# Side-chain swaps in a minibinder against Lol p 3

The target was the pollen allergen Lol p 3.

Target sequence: TKVDLTVEKGSDAKTLVLNIKYTRPGDTLAEVELRQHGSEEWEPMTKKGNLWEVKSAKPLTGPMNFRFLSKGGMKNVFDEVIPTAFTVGKTYTPEYN

Starting binder: DEFIINLRGYTIPITWRVRRDGDVLRYRFYVIVIPHDGGPPVARVDLHYRPRNISRRALLDLLYEEARELVQ

Predicted complex (target, then binder):
Amino acid sequence: TKVDLTVEKGSDAKTLVLNIKYTRPGDTLAEVELRQHGSEEWEPMTKKGNLWEVKSAKPLTGPMNFRFLSKGGMKNVFDEVIPTAFTVGKTYTPEYN
Amino acid sequence: DEFIINLRGYTIPITWRVRRDGDVLRYRFYVIVIPHDGGPPVARVDLHYRPRNISRRALLDLLYEEARELVQ
Repeated sequence: TKVDLTVEKGSDAKTLVLNIKYTRPGDTLAEVELRQHGSEEWEPMTKKGNLWEVKSAKPLTGPMNFRFLSKGGMKNVFDEVIPTAFTVGKTYTPEYN
Repeated sequence: DEFIINLRGYTIPITWRVRRDGDVLRYRFYVIVIPHDGGPPVARVDLHYRPRNISRRALLDLLYEEARELVQ
């Protein structure tokens, strides 16, 4: 597993706050993007300290897909990681890395 | 130059080579579709032409959409 996404306090129907564990030696995340169910667009998440955040004018719709760019140049998509009815405090792990 | 897409029970590594061909870029994409259930992987090579100024984001968006269609 290369990523684990933990939903943190501050998350609600319109806000997703994530602690993302990225496990690749010598590498770190540079960009994180979210694509909601039914959307054709990847939305950037904002890094705030050690957390990644996105706020939406409309309630977020899952299952949500994530696209990662690392500082080392790795590019990954993990589809359908977080459901609409997510649990704050829960860690979501993609089935395959 | 690698993009790994995990979706709908598949892992799809995509690598590519690019050469300039006049006013366009000629991409050769090496795509492998790997089922999570242990079925046989399928490899393919796709040749595409894109505008010289295609952004990284636009390229990744295109590849993701193609990957989604491959596993439909």

Nothing here was measured: the structures and the effects on binding all came from computational prediction.

## The pairing strand and nearby loops

Trial 1, L7R+Y30N, left computed binding about the same. The binder's Leu7, in its first strand, had rested against target Asp79, and arginine kept that contact while adding a salt bridge. Binder position 30 made no lasting contact either way. Elsewhere, binder Arg8 paired with target Glu95, but binder Arg56 came close to the like-charged target Lys75, so gains and losses may have cancelled. The starting design remained the incumbent.

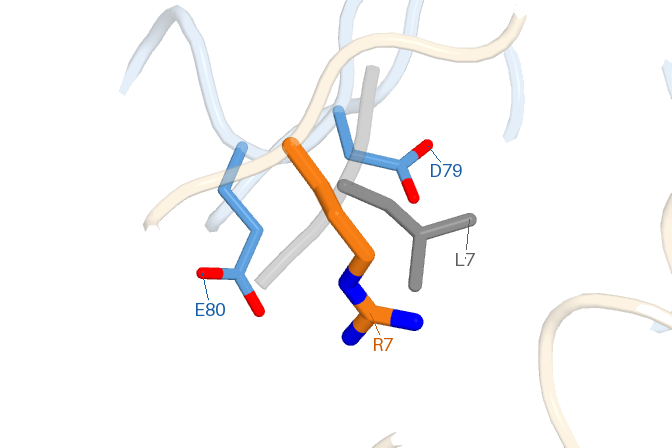
L7R beside target Asp79 and Glu80, with the old side chain in gray, the new one in orange and target residues in blue. The close-ups each come from a single predicted structure, whose polar contacts are dashed; the discussion ignores those that don't recur across predictions.

Trial 2, N6Q+L7R+P13R+H36L, was predicted to bind more tightly and became the incumbent, carrying all four swaps forward. Binder Gln6 kept the backbone hydrogen bonds to target Val77 and Asp79 and the packing against Phe78, though it lost asparagine's extra bond to the Val77 backbone. Binder Leu36 still lay against target Tyr96, without the earlier hydrogen bond, and position 13 stayed out of the interface. The binder's Arg7 and Arg8 formed salt bridges with target Asp79 and Glu80, respectively. Matching that acidic patch may have helped, but no single swap could be credited.

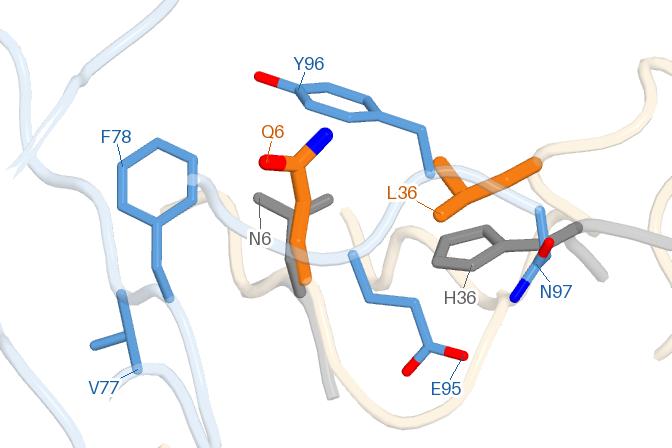
N6Q and H36L with target Val77, Phe78, Glu95, Tyr96 and Asn97.

## Where strand and helix meet the target's sheet

With E2Y+F3W+I5S+D61Q, in trial 3, computed binding went down sharply. The binder could not be placed reliably, so only the old contacts were informative. Its Glu2 had merely grazed target Lys75, but Phe3 had covered target Arg67, Lys75, Asn76 and Val77, Ile5 had leaned on Val77, and Asp61 had paired with Arg67. A bulkier ring, a lost hydrophobic contact and a lost charge were all plausible causes.

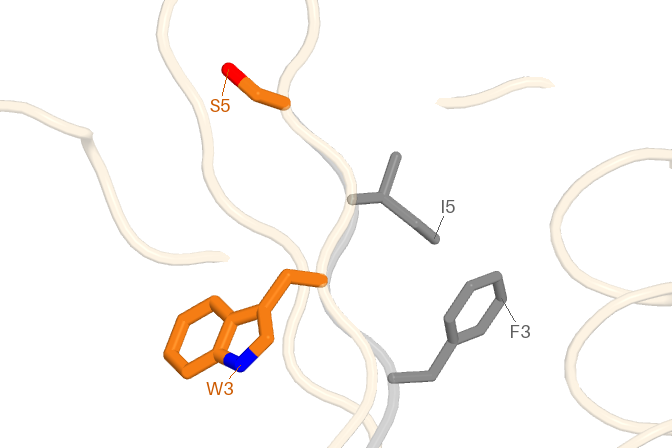
F3W and I5S, with the old binder laid onto the new pose and no target residue near enough to draw.

Trial 4, F3Q+Q6H+L60D+Y64H, was predicted to bind more weakly. Binder Gln3 reached only Lys75 and Val77 on the target, and His64 lost tyrosine's contact with target Val77. Several polar contacts appeared: binder His6 bonded to target Asn76, Asp60 paired with target Lys75, and His64 bonded to target Arg35. They apparently did not repay the loss of nonpolar packing, perhaps because polar groups must shed water to form such bonds.

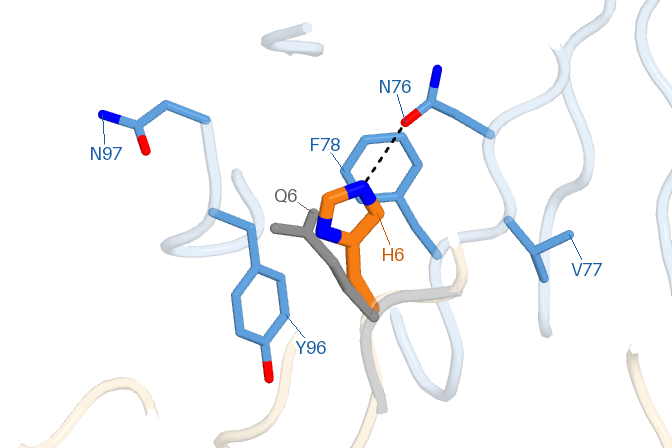
Q6H among target Asn76, Val77, Phe78, Tyr96 and Asn97.

In trial 5, I5L+W16Y+R57N+Y64F brought a large drop in computed binding. The binder took a different pose, in which none of the four new residues held a contact. In the incumbent, Ile5 had touched target Val77, Arg57 had paired with target Glu33, and Trp16 had no stable partner. Binder Tyr64 had lain against target Arg35, Trp42, Val77 and Asp79, hydrogen-bonding to the last. Phenylalanine lacks the hydroxyl and asparagine the charge, so the helix may have lost two anchors at once.

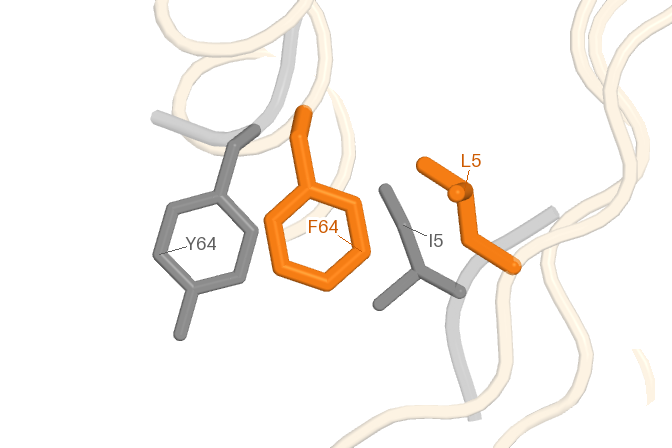
Y64F and I5L, with the old binder superposed on the new pose and no target residue in drawing range.

## The rim of the interface

Trial 6, F3M+Q6N+L36H+R56L, made little difference to predicted binding, and the incumbent stayed. Binder Met3 kept target Lys75 and Val77 but lost Arg67 and Asn76. The restored Asn6 and His36 hydrogen-bonded to the target's Tyr96 backbone and Glu95, respectively, and binder Leu56 settled against target Lys75, which arginine had only brushed. Reversing two swaps from trial 2 at no net cost suggested that neither was essential, at least in this combination.

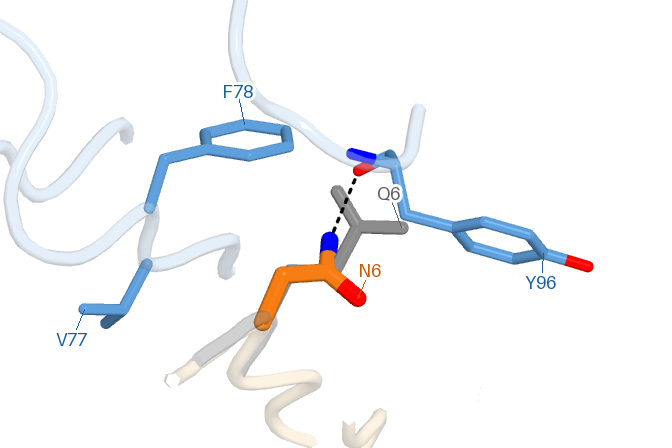
Q6N with target Val77, Phe78 and Tyr96.

Trial 7 combined E2Q+Y30N, and computed binding held level, so neither swap was kept. Binder Gln2 skimmed target Lys75 just as glutamate had, and position 30, in the third strand, again found no partner on the target.

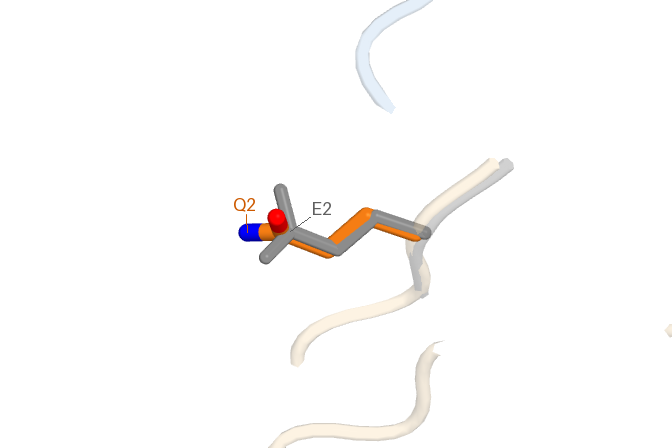
E2Q, with no target residue close enough to draw.

For F3L+G9H, trial 8, predicted binding was again much like the incumbent's, which stayed in place. Binder Leu3 retained only target Lys75 from the patch phenylalanine had covered. In the loop, where Gly9 had made no lasting contact, binder His9 bonded to target Glu95 and lay against Tyr96. Either the loop made up for the smaller side chain, or neither change mattered much.

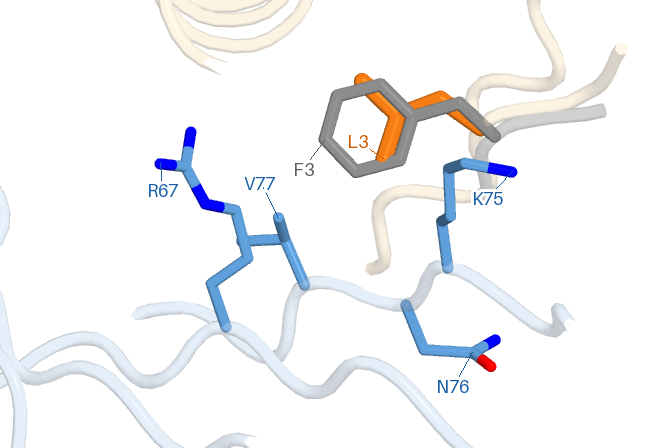
F3L against target Arg67, Lys75, Asn76 and Val77.

## The backbone pairing

Trial 9, I4H+Q6I+G9L+R56V, was predicted to bind far more weakly, and no dependable pose emerged. Binder Ile4 and Gln6 had supplied the backbone hydrogen bonds to the target's Lys75, Val77 and Asp79, whereas Gly9 and Arg56 had made little or no contact. The new side chains might have disturbed that pairing, or leucine might have strained a loop suited to glycine. The contacts could not settle which.

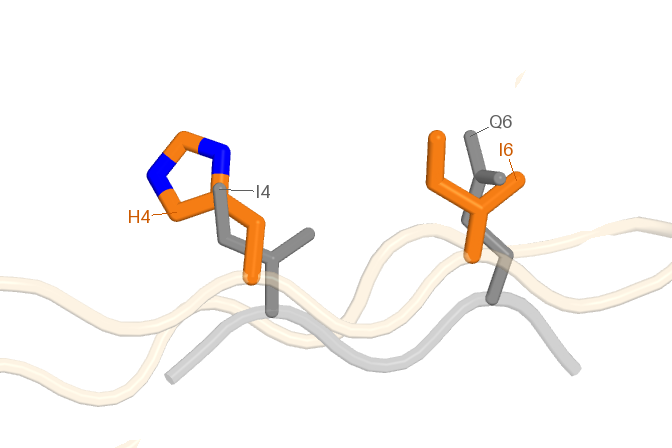
Q6I and I4H, with the old binder overlaid on the new pose and no target residue near enough to show.

Computed binding went down slightly in trial 10, with I4Q+D37T. Binder Gln4 preserved the backbone bonds to target Lys75 and Val77 and added packing against Met74, while binder position 37 remained without a steady contact. The contacts did not explain the dip, though isoleucine's greater preference for strands may have played a part.

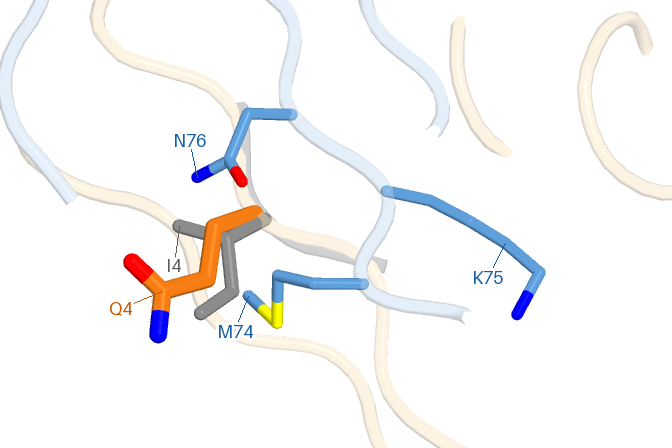
I4Q beside target Met74, Lys75 and Asn76.

## The helix face and its surroundings

Trial 11, F3L+R57Y+L60A+D61E, sent computed binding far down and left the binder's placement uncertain. F3L had been tolerated in trial 8, which cast suspicion on the helix swaps. There, binder Arg57 had paired with target Glu33, Leu60 had rested on target Lys75, and Asp61 had paired with target Arg67. Removing a charge, trimming a hydrophobic side chain and lengthening an acid may together have spoiled the fit.

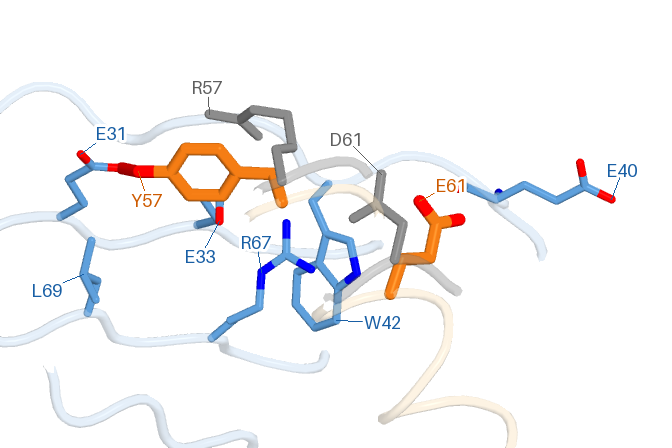
R57Y and D61E with target Glu31, Glu33, Glu40, Trp42, Arg67 and Leu69.

Trial 12, E2Q+R56E, was predicted to bind slightly more tightly, and both swaps entered the incumbent. Binder Gln2 only grazed target Met74 and Lys75. Arg56 had made glancing contacts with target Glu31, Leu69 and Lys75, whereas Glu56 packed against Lys75 and formed a salt bridge with it. Offering that lysine an opposite charge was a plausible explanation, given the level result with E2Q in trial 7, but R56E was never tested alone.

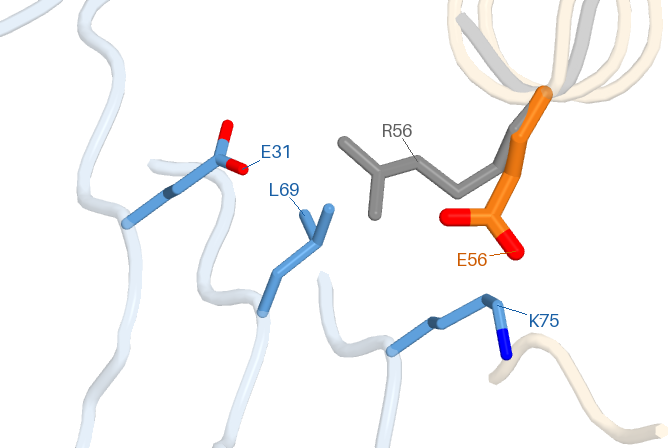
R56E near target Glu31, Leu69 and Lys75.

With P51A alone, in trial 13, computed binding went up slightly, and the swap was carried forward. Neither residue at this position, in the binder's fourth strand, held a contact with the target, so the interface offered no explanation. Alanine restores the backbone NH that proline lacks and may have steadied the binder's own fold.

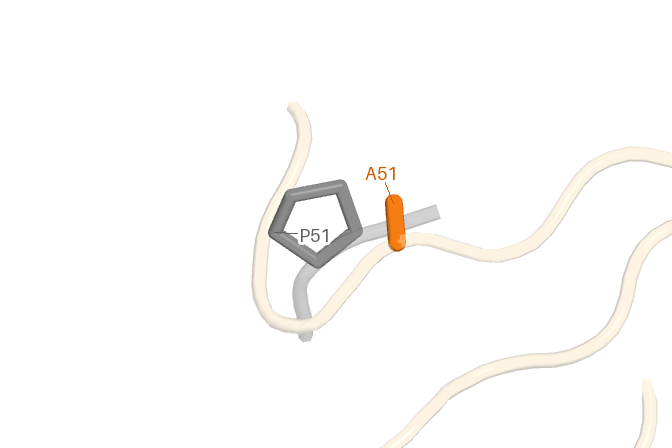
P51A, with no target residue within drawing distance.

Trial 14, Q2Y+D37E+L60E+R68D, was predicted to bind much more weakly, with no trustworthy pose. Binder positions 2 and 37 had made little or no contact. Leu60 had lain against target Lys75 and Arg68 near target Arg35, so acids at both sites looked complementary on paper. However, they joined a helix face already bearing Glu56, Asp61 and Glu65, and crowded negative charge or the loss of leucine's packing may have outweighed any attraction.

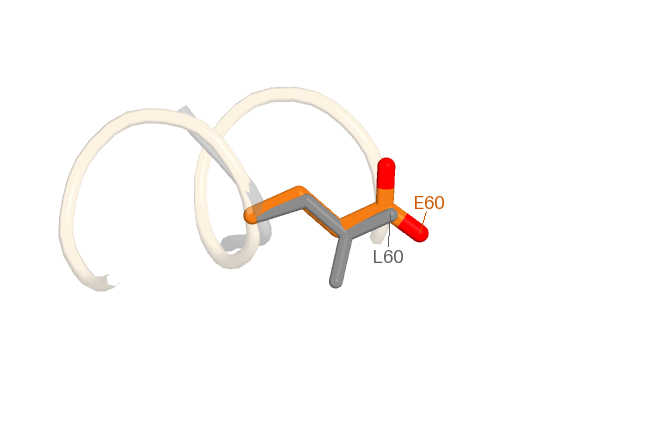
L60E, with the old binder laid onto the new pose and no target residue close enough to show.

Trial 15 tested F3L by itself, and computed binding hardly moved, so the incumbent kept Phe3. Leucine held on to target Lys75 but lost Arg67 and Val77, while the backbone of binder Pro35 and Leu36 gained hydrogen bonds to target Asn97. The aromatic ring thus seemed dispensable despite its broad contacts, which also pointed to the helix swaps as the trouble in trial 11.

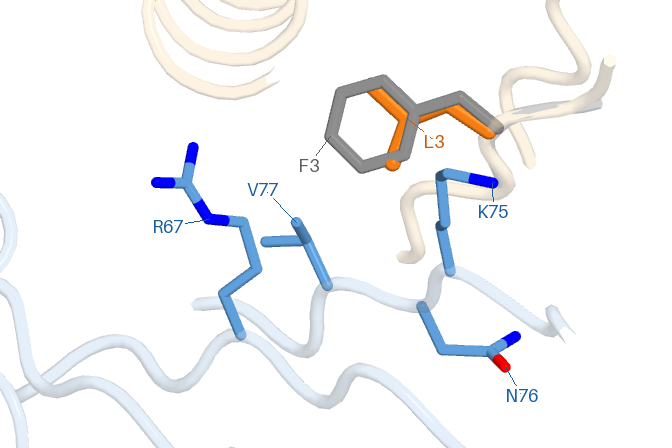
F3L with target Arg67, Lys75, Asn76 and Val77.

In trial 16, D1Y+R57M lowered computed binding greatly. Binder Asp1 had only brushed target Lys75, and Tyr1 made no stable contact. Binder Arg57 had formed a salt bridge with target Glu33 and a hydrogen bond to the Trp42 backbone. Methionine made neither and lay against target Lys75, while binder Glu56 lost its hold on that lysine. Disruption of this polar network was the likeliest cause, although the two swaps were not separated.

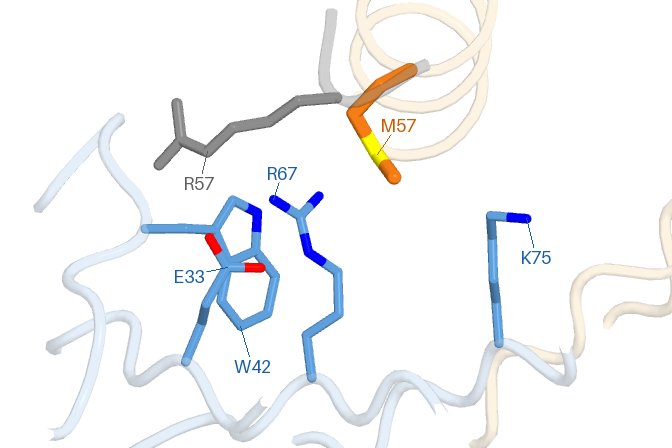
R57M among target Glu33, Trp42, Arg67 and Lys75.

## The whole interface

The best design was that of trial 13, carrying E2Q+N6Q+L7R+P13R+H36L+P51A+R56E. It was predicted to bind far more tightly than the start, with a confidently modelled interface.

Final binder: DQFIIQRRGYTIRITWRVRRDGDVLRYRFYVIVIPLDGGPPVARVDLHYRARNISERALLDLLYEEARELVQ

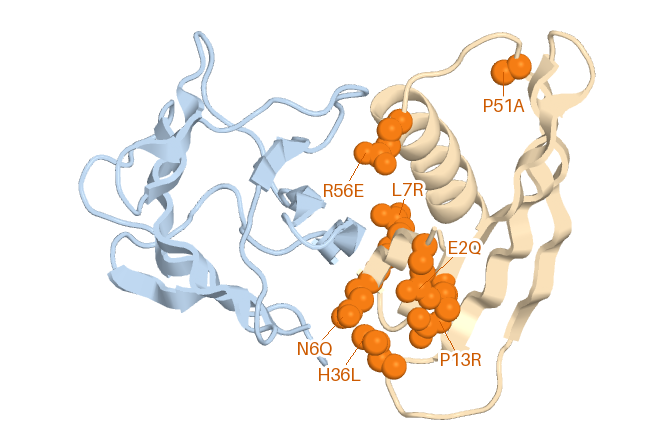
The final complex, with the target in pale blue, the binder in pale orange and side chains that differ from the start as orange spheres.

The predictions favored a binder strand paired through the backbone of positions 4 and 6 with target Lys75, Val77 and Asp79. The best design had isoleucines at 4 and 5, an amide side chain at 6, and arginines at 7 and 8 facing target Asp79 and Glu80. Binder position 3 accepted phenylalanine, leucine or, alongside other swaps, methionine. Position 36 met target Tyr96 with either leucine or histidine, and away from the interface alanine was slightly preferred to proline at 51.

On the binder's helix, the favored pattern was an acid at 56 and leucine at 60 for target Lys75, arginine at 57 for target Glu33, and acids at 61 and 65 for target Arg67 and Arg35. Tyrosine at 64 supplied both packing and a hydrogen bond to target Asp79. Every variant that replaced binder Ile4, Ile5, Arg57, Leu60, Asp61 or Tyr64 was predicted to bind more weakly, though always with other swaps present. The predictions therefore argued against disturbing those positions, and especially against removing the charge at 57 or trading the central nonpolar packing for extra polar contacts.